Mutating a minibinder against an actinomycete FMN-binding protein

The target was a pyridoxamine 5'-phosphate oxidase-related FMN-binding protein from Actinomycetes, or possibly one domain of it: MTTTRDEPHGKLPADHIAFLSGRRLGHLVTLRPNGWPHISNVLYHVDADQPIIRISVTDDRVKVRNLRQDPRAVLHVDGPDGWTWLAAEGIAELSPVAAQPDDPTVDELAEIYRSIRGEDHPDWSEFRTAMVAEKRLVLRIHIRRTYGLLRR

The starting binder had 68 residues: MSSGGKITDADAAELAEALLDFVRESPPSADDPLRSLMDQIVFAMPTKEERDGLRKRFDEYMDYYRGR

The site spanned target strands (H38 to L43, I55 to T58, R136), helical hydrophobic residues (L109, I112, Y113, I116, F127, M131), and charged groups including R24, R61, R117, E126 and E134. The binder met it with an N-terminal loop and parts of three helices. Nothing was assayed: all structures and effects on binding are model predictions. Each trial was built on and compared with the incumbent, the best design so far. Mutations are always in the binder, and target residues are identified as such.

Trial 1 made G5H and L37K, and predicted affinity fell. In the N-terminal loop, H5 only grazed the target, as glycine had. In helix 2, K37 added a hydrogen bond to target N41, but binder K6, T8 and R35 each lost a contact, which may have outweighed it.

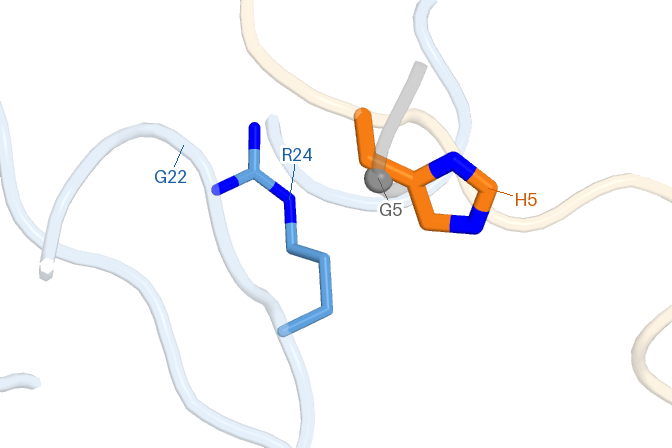
G5H beside target G22 and R24, with the old side chain gray, the new one orange and target residues blue. Each close-up shows one of several predicted models, with close polar atoms joined by dashes; the text follows the consensus of the predictions, so the two can differ.

Trial 2 combined L37M and F43A, which was predicted to be very harmful. The model could no longer place the binder reliably. F43, in helix 2, had nestled among target S56, L109, I112, Y113, I116, F127, M131 and R136. Alanine would leave that largely hydrophobic pocket empty, probably a greater loss than the modest change at 37.

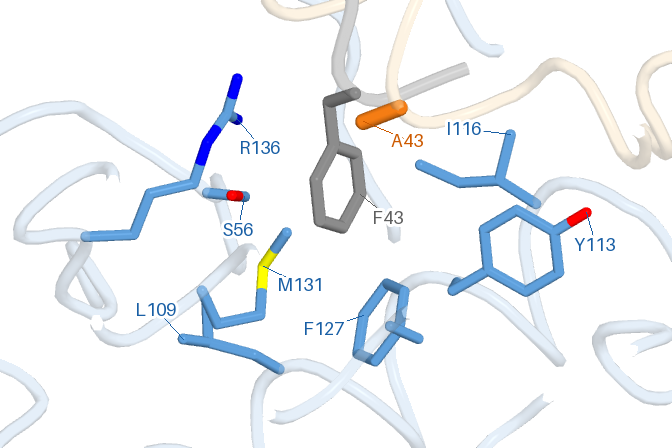
F43A with target L109, Y113, F127 and M131.

With I7V and S36Y in trial 3, the modelled interaction got much weaker. The shorter V7 kept the loop's backbone hydrogen bonds to target I116 and R117 but no longer reached target R24 or L43. Y36, in helix 2, gained contacts with target H38, S40 and R61 to K63, while binder D32 lost target V62. Extra contact area evidently did not ensure a better fit.

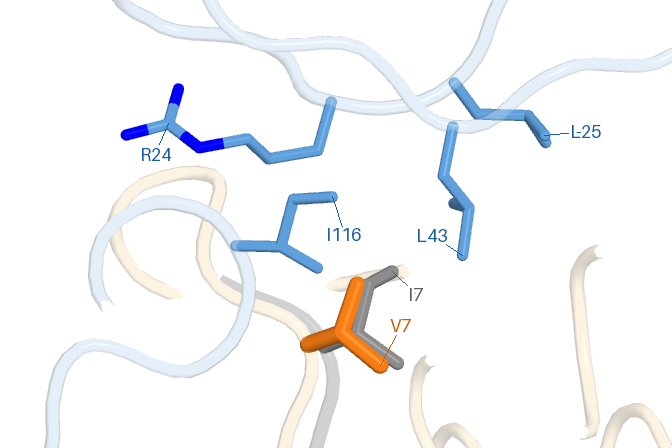
I7V with target R24, L43 and I116.

Trial 4 introduced I7P and A44G, and predicted affinity dropped sharply, with no dependable binding mode. Both original residues had hydrogen-bonded to target R117 through their backbones. Proline lacks an amide hydrogen and glycine loosens helices, so either could have disturbed that arrangement.

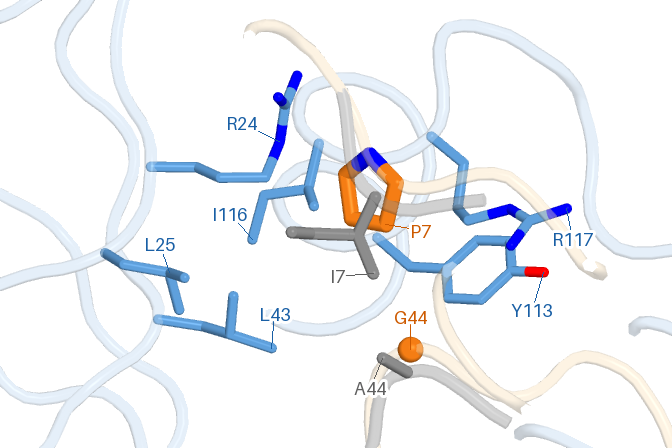
I7P and A44G with target L43, I116 and R117.

In trial 5, K6H and Q40R made predicted affinity far lower and left the complex unresolved. K6 had lain against target R24, R117 and G118. Q40, in helix 2, had hydrogen-bonded to the backbone of target L43 and S56, a setting that plausibly could not accommodate a long, charged arginine.

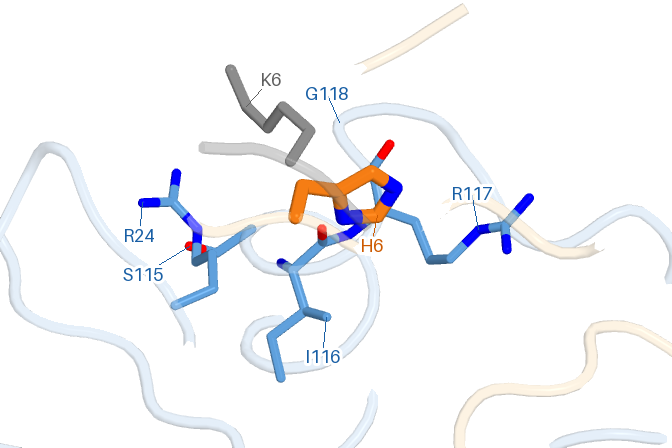
K6H, laid onto the earlier pose, with target R24, R117 and G118.

Q40F and R55H, in trial 6, were predicted to be very harmful, and no convincing complex emerged. Phenylalanine could not supply Q40's side-chain hydrogen bonds. Histidine, short and mostly neutral, was unlikely to preserve the salt bridge from R55 in helix 3 to target E134.

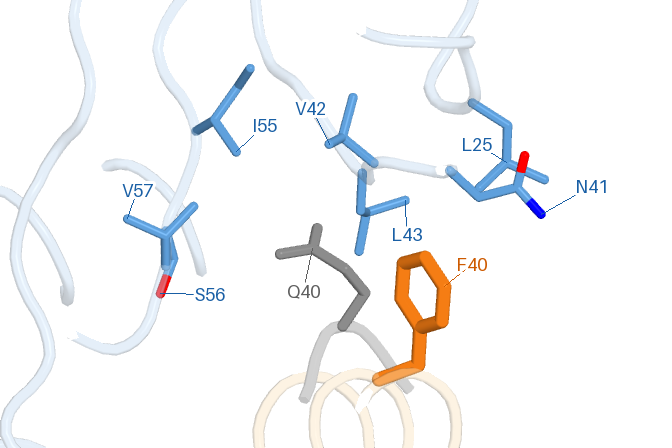
Q40F with target V42, L43 and S56.

Trial 7 paired I7A with V42G, and predicted affinity fell steeply. The binder's placement became uncertain. Alanine removed most of the side chain that had rested on target R24, L43 and I116. V42 had only skimmed target E134 and R136, but glycine there may have destabilized helix 2.

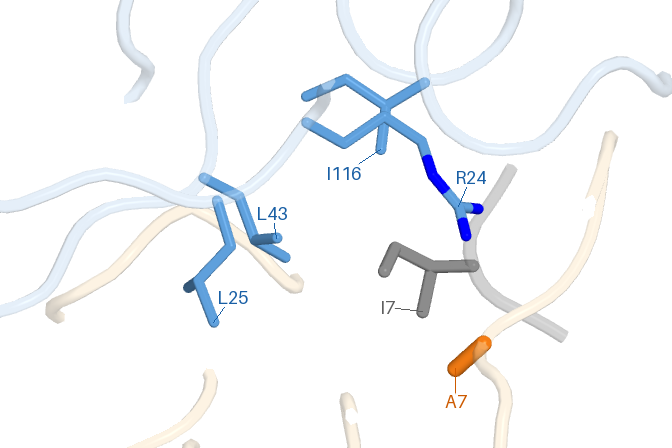
I7A with target R24, L43 and I116.

For K6H with R51E, in trial 8, the modelled interaction was much weaker and had no trustworthy geometry. R51, in helix 3, had formed a salt bridge with target E126, which glutamate would turn into repulsion. K6H had not been tried alone, so its share was unknown.

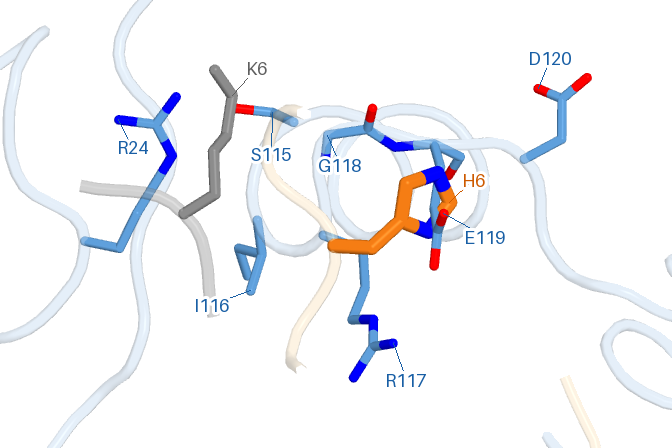
K6H, laid onto the earlier pose, with target R24, R117 and E119.

Trial 9 tried K6Y and D9Y, which together were predicted to be harmless, though no improvement. Y6 kept lysine's contacts, added target S115 and removed a positive charge near target R24. Y9, in helix 1, gave up a salt bridge to target R117 but also a like-charge approach to target E119. Gains and losses may have cancelled.

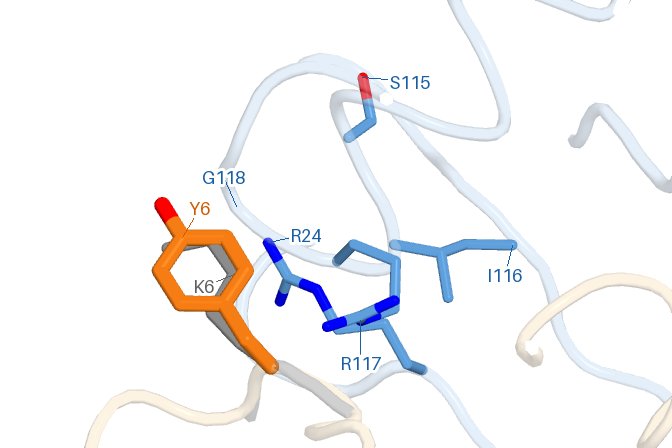
K6Y with target R24, S115, R117 and G118.

Trial 10 changed helix 2 with R35M and D39T, and predicted affinity was far lower. The model found no reliable docking. Methionine removed a positive charge beside target R61, which should have been welcome. D39, however, had formed a salt bridge with R61 and a hydrogen bond with target T58, making loss of its carboxylate the likelier cause.

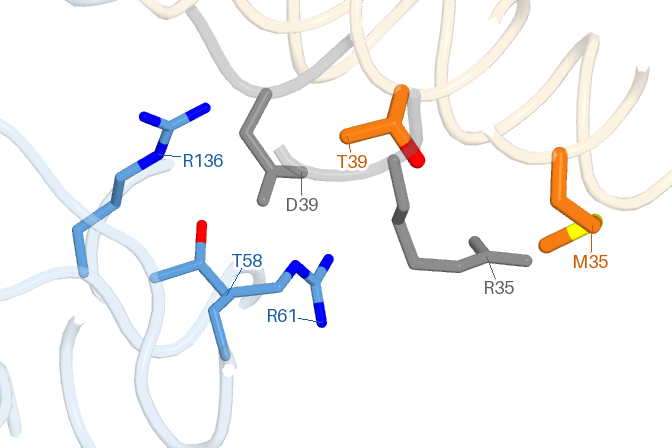
D39T and R35M, laid onto the earlier pose, with target T58, R61 and R136.

After I7Y and T8L in trial 11, the modelled interaction got weaker. Both new residues merely brushed target R117. Their backbone hydrogen bonds disappeared, along with position 7's hydrophobic contacts and K6's contacts with target R24 and R117. The bulkier pair seemed to have displaced the loop.

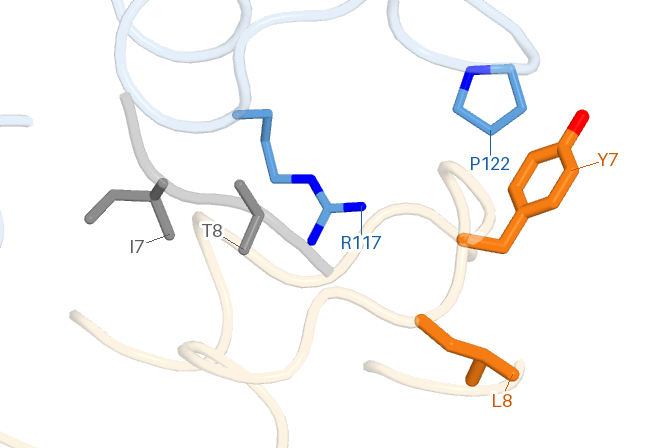
I7Y and T8L, with the old binder laid onto the new pose, near target R117 and P122.

Trial 12 made F43A and R55Y, and predicted affinity fell a long way. The binder had no well-defined position. As in trial 2, alanine would have vacated the hydrophobic pocket, and this time the salt bridge to target E134 was removed too.

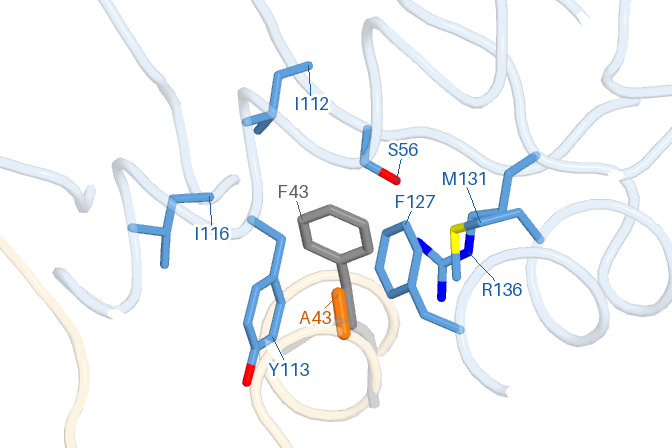
F43A, laid onto the earlier pose, with target I112, Y113, F127 and M131.

Trial 13 made L20F and L37F, and predicted affinity rose. Position 20, in helix 1, had no consistent target contact before or after, and F37 touched target N41 less than leucine had. Binder Q40 gained contact with target L43, but it had done so in trials 1 and 9 too. The contacts did not explain the gain; better packing within the binder was one possibility. This variant became the incumbent.

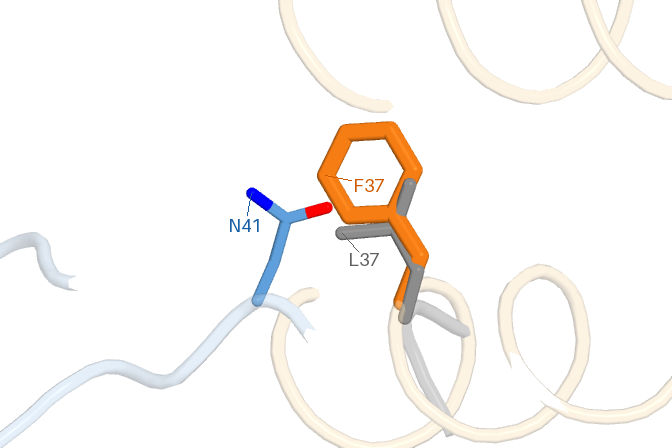
L37F beside target N41.

In trial 14, K6N and F43W were predicted to be very harmful. N6 gained a hydrogen bond to target R24, and W43 kept all of phenylalanine's partners except target I116. These small differences hardly accounted for the drop, although the larger ring may have strained the pocket.

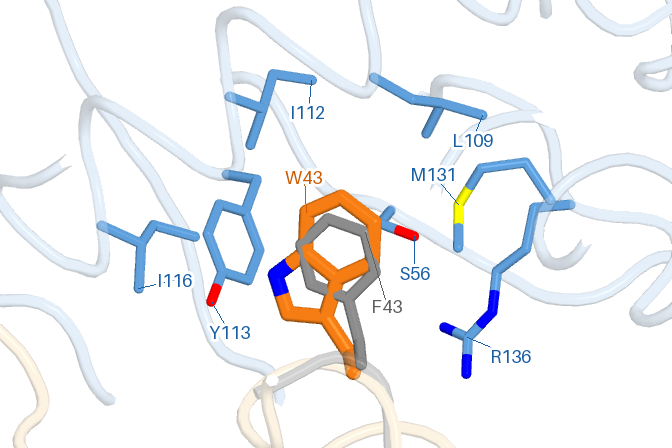
F43W with target L109, Y113, I116 and M131.

With P33Q and R35E in trial 15, the modelled interaction got stronger. In helix 2, P33 had only grazed target I39, whereas Q33 hydrogen-bonded to its backbone. E35 formed a salt bridge with target R61, which had previously faced another arginine. Both changes made chemical sense, and neither was tested alone. Both were carried into the new incumbent.

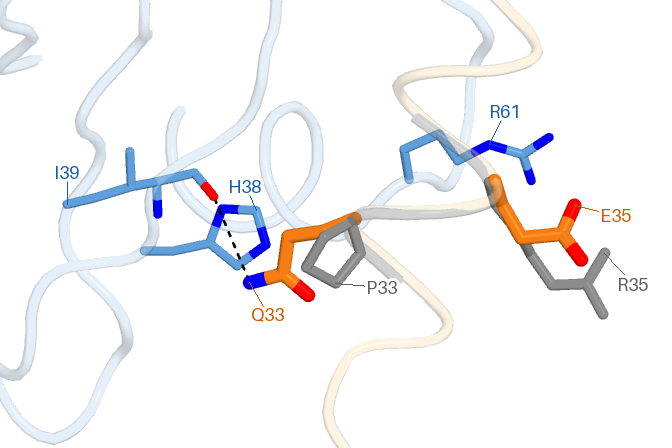
R35E and P33Q with target H38, I39 and R61.

Trial 16 tried S36G and R55F, and predicted affinity was much lower. In the incumbent, S36 had hydrogen-bonded to target K63, which glycine only skimmed. F55 still lay against target E134 but could not form a salt bridge. Losing these polar links apparently outweighed removing a positive charge near target R136.

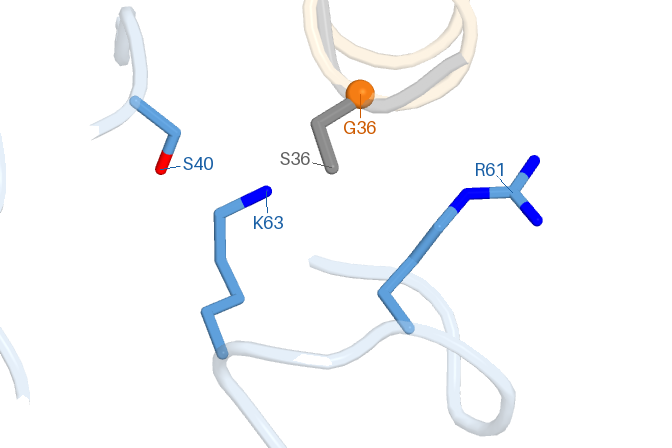
S36G with target S40, R61 and K63.

F43Y and R51L, in trial 17, sent predicted affinity sharply down and left the binding mode in doubt. Tyrosine would bring a hydroxyl into a mostly nonpolar pocket. Leucine removed R51's salt bridges, which by then reached both target E126 and E134. Either could have been responsible.

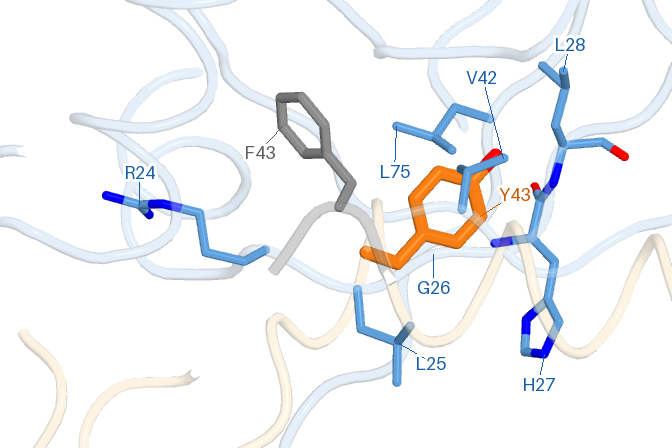
F43Y, laid onto the earlier pose, with target R24, L25 and V42.

Trial 18 made A44L and M45L, which were predicted to be helpful. At the end of helix 2, L44 kept the backbone hydrogen bond to target R117 and reached target L43, plausibly adding hydrophobic burial. Loop position 45 had no lasting target contact with either side chain. Elsewhere, binder G5 gained a backbone hydrogen bond to target R24, while F43 lost target I116, suggesting that this contact was dispensable. The pair joined the incumbent.

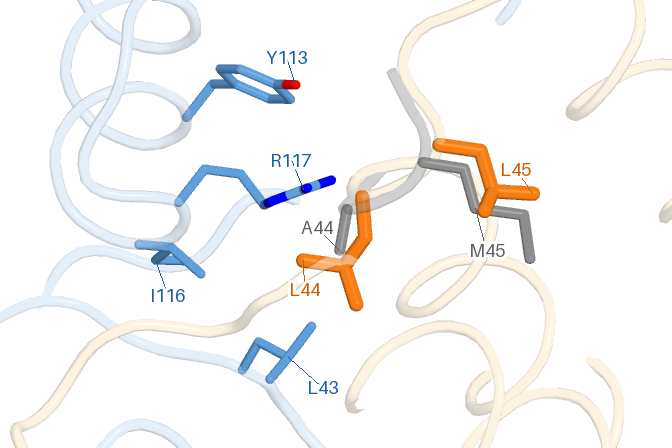
A44L and M45L with target L43, I116 and R117.

In trial 19, I7S and F43L made the modelled interaction much weaker. S7 lost all of isoleucine's steady contacts. The binder's new L43 touched only target L43 and R136, leaving the pocket's helical walls. Both hydrophobic anchors had apparently come loose.

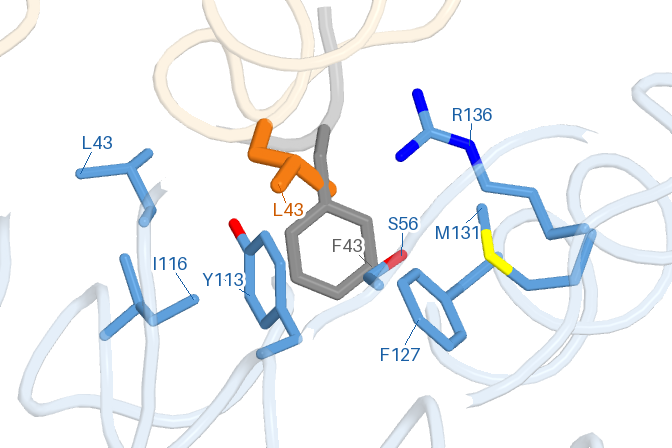
F43L with target L43, Y113, F127 and R136.

The best design was that of trial 18, carrying L20F, P33Q, R35E, L37F, A44L and M45L. Its predicted affinity was far higher than the start's, and its interface was modelled with confidence: MSSGGKITDADAAELAEALFDFVRESPPSADDQLESFMDQIVFLLPTKEERDGLRKRFDEYMDYYRGR

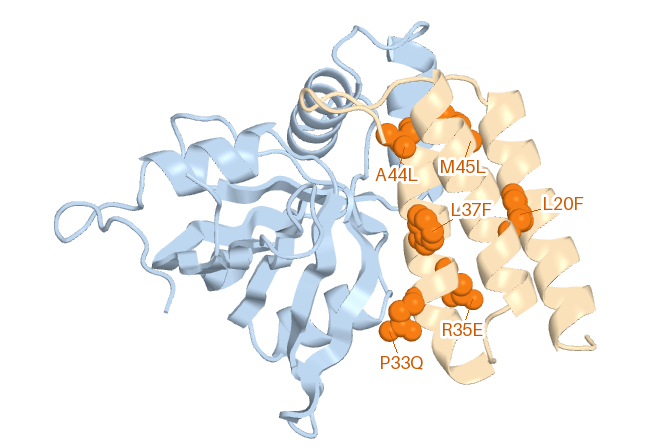
The final complex, with the target pale blue, the binder pale orange and side chains that differ from the start as orange spheres.

The predictions favored two hydrophobic anchors on the binder: phenylalanine at 43, among target L109, I112, Y113, F127 and M131, and isoleucine at 7, against target R24, L43 and I116. Every variant replacing either did worse, whether the substitute was smaller or larger. Leucine at 44 appeared to suit the neighboring surface. All mutations came in pairs, so these preferences remain inferences.

Around the anchors, the predictions favored acids at binder 35 and 39 for target R61, and arginines at 51 and 55 for target E126 and E134. They also favored glutamines at 33 and 40 to bond with target backbone, and serine at 36 for target K63. Phenylalanines at 20 and 37 were favored as a pair for unclear reasons, and tyrosines at 6 and 9 were tolerated. The changes to avoid were resizing the anchors, removing the salt bridges of helices 2 and 3, putting glycine into helix 2, and disturbing the N-terminal loop's backbone bonds to target I116 and R117.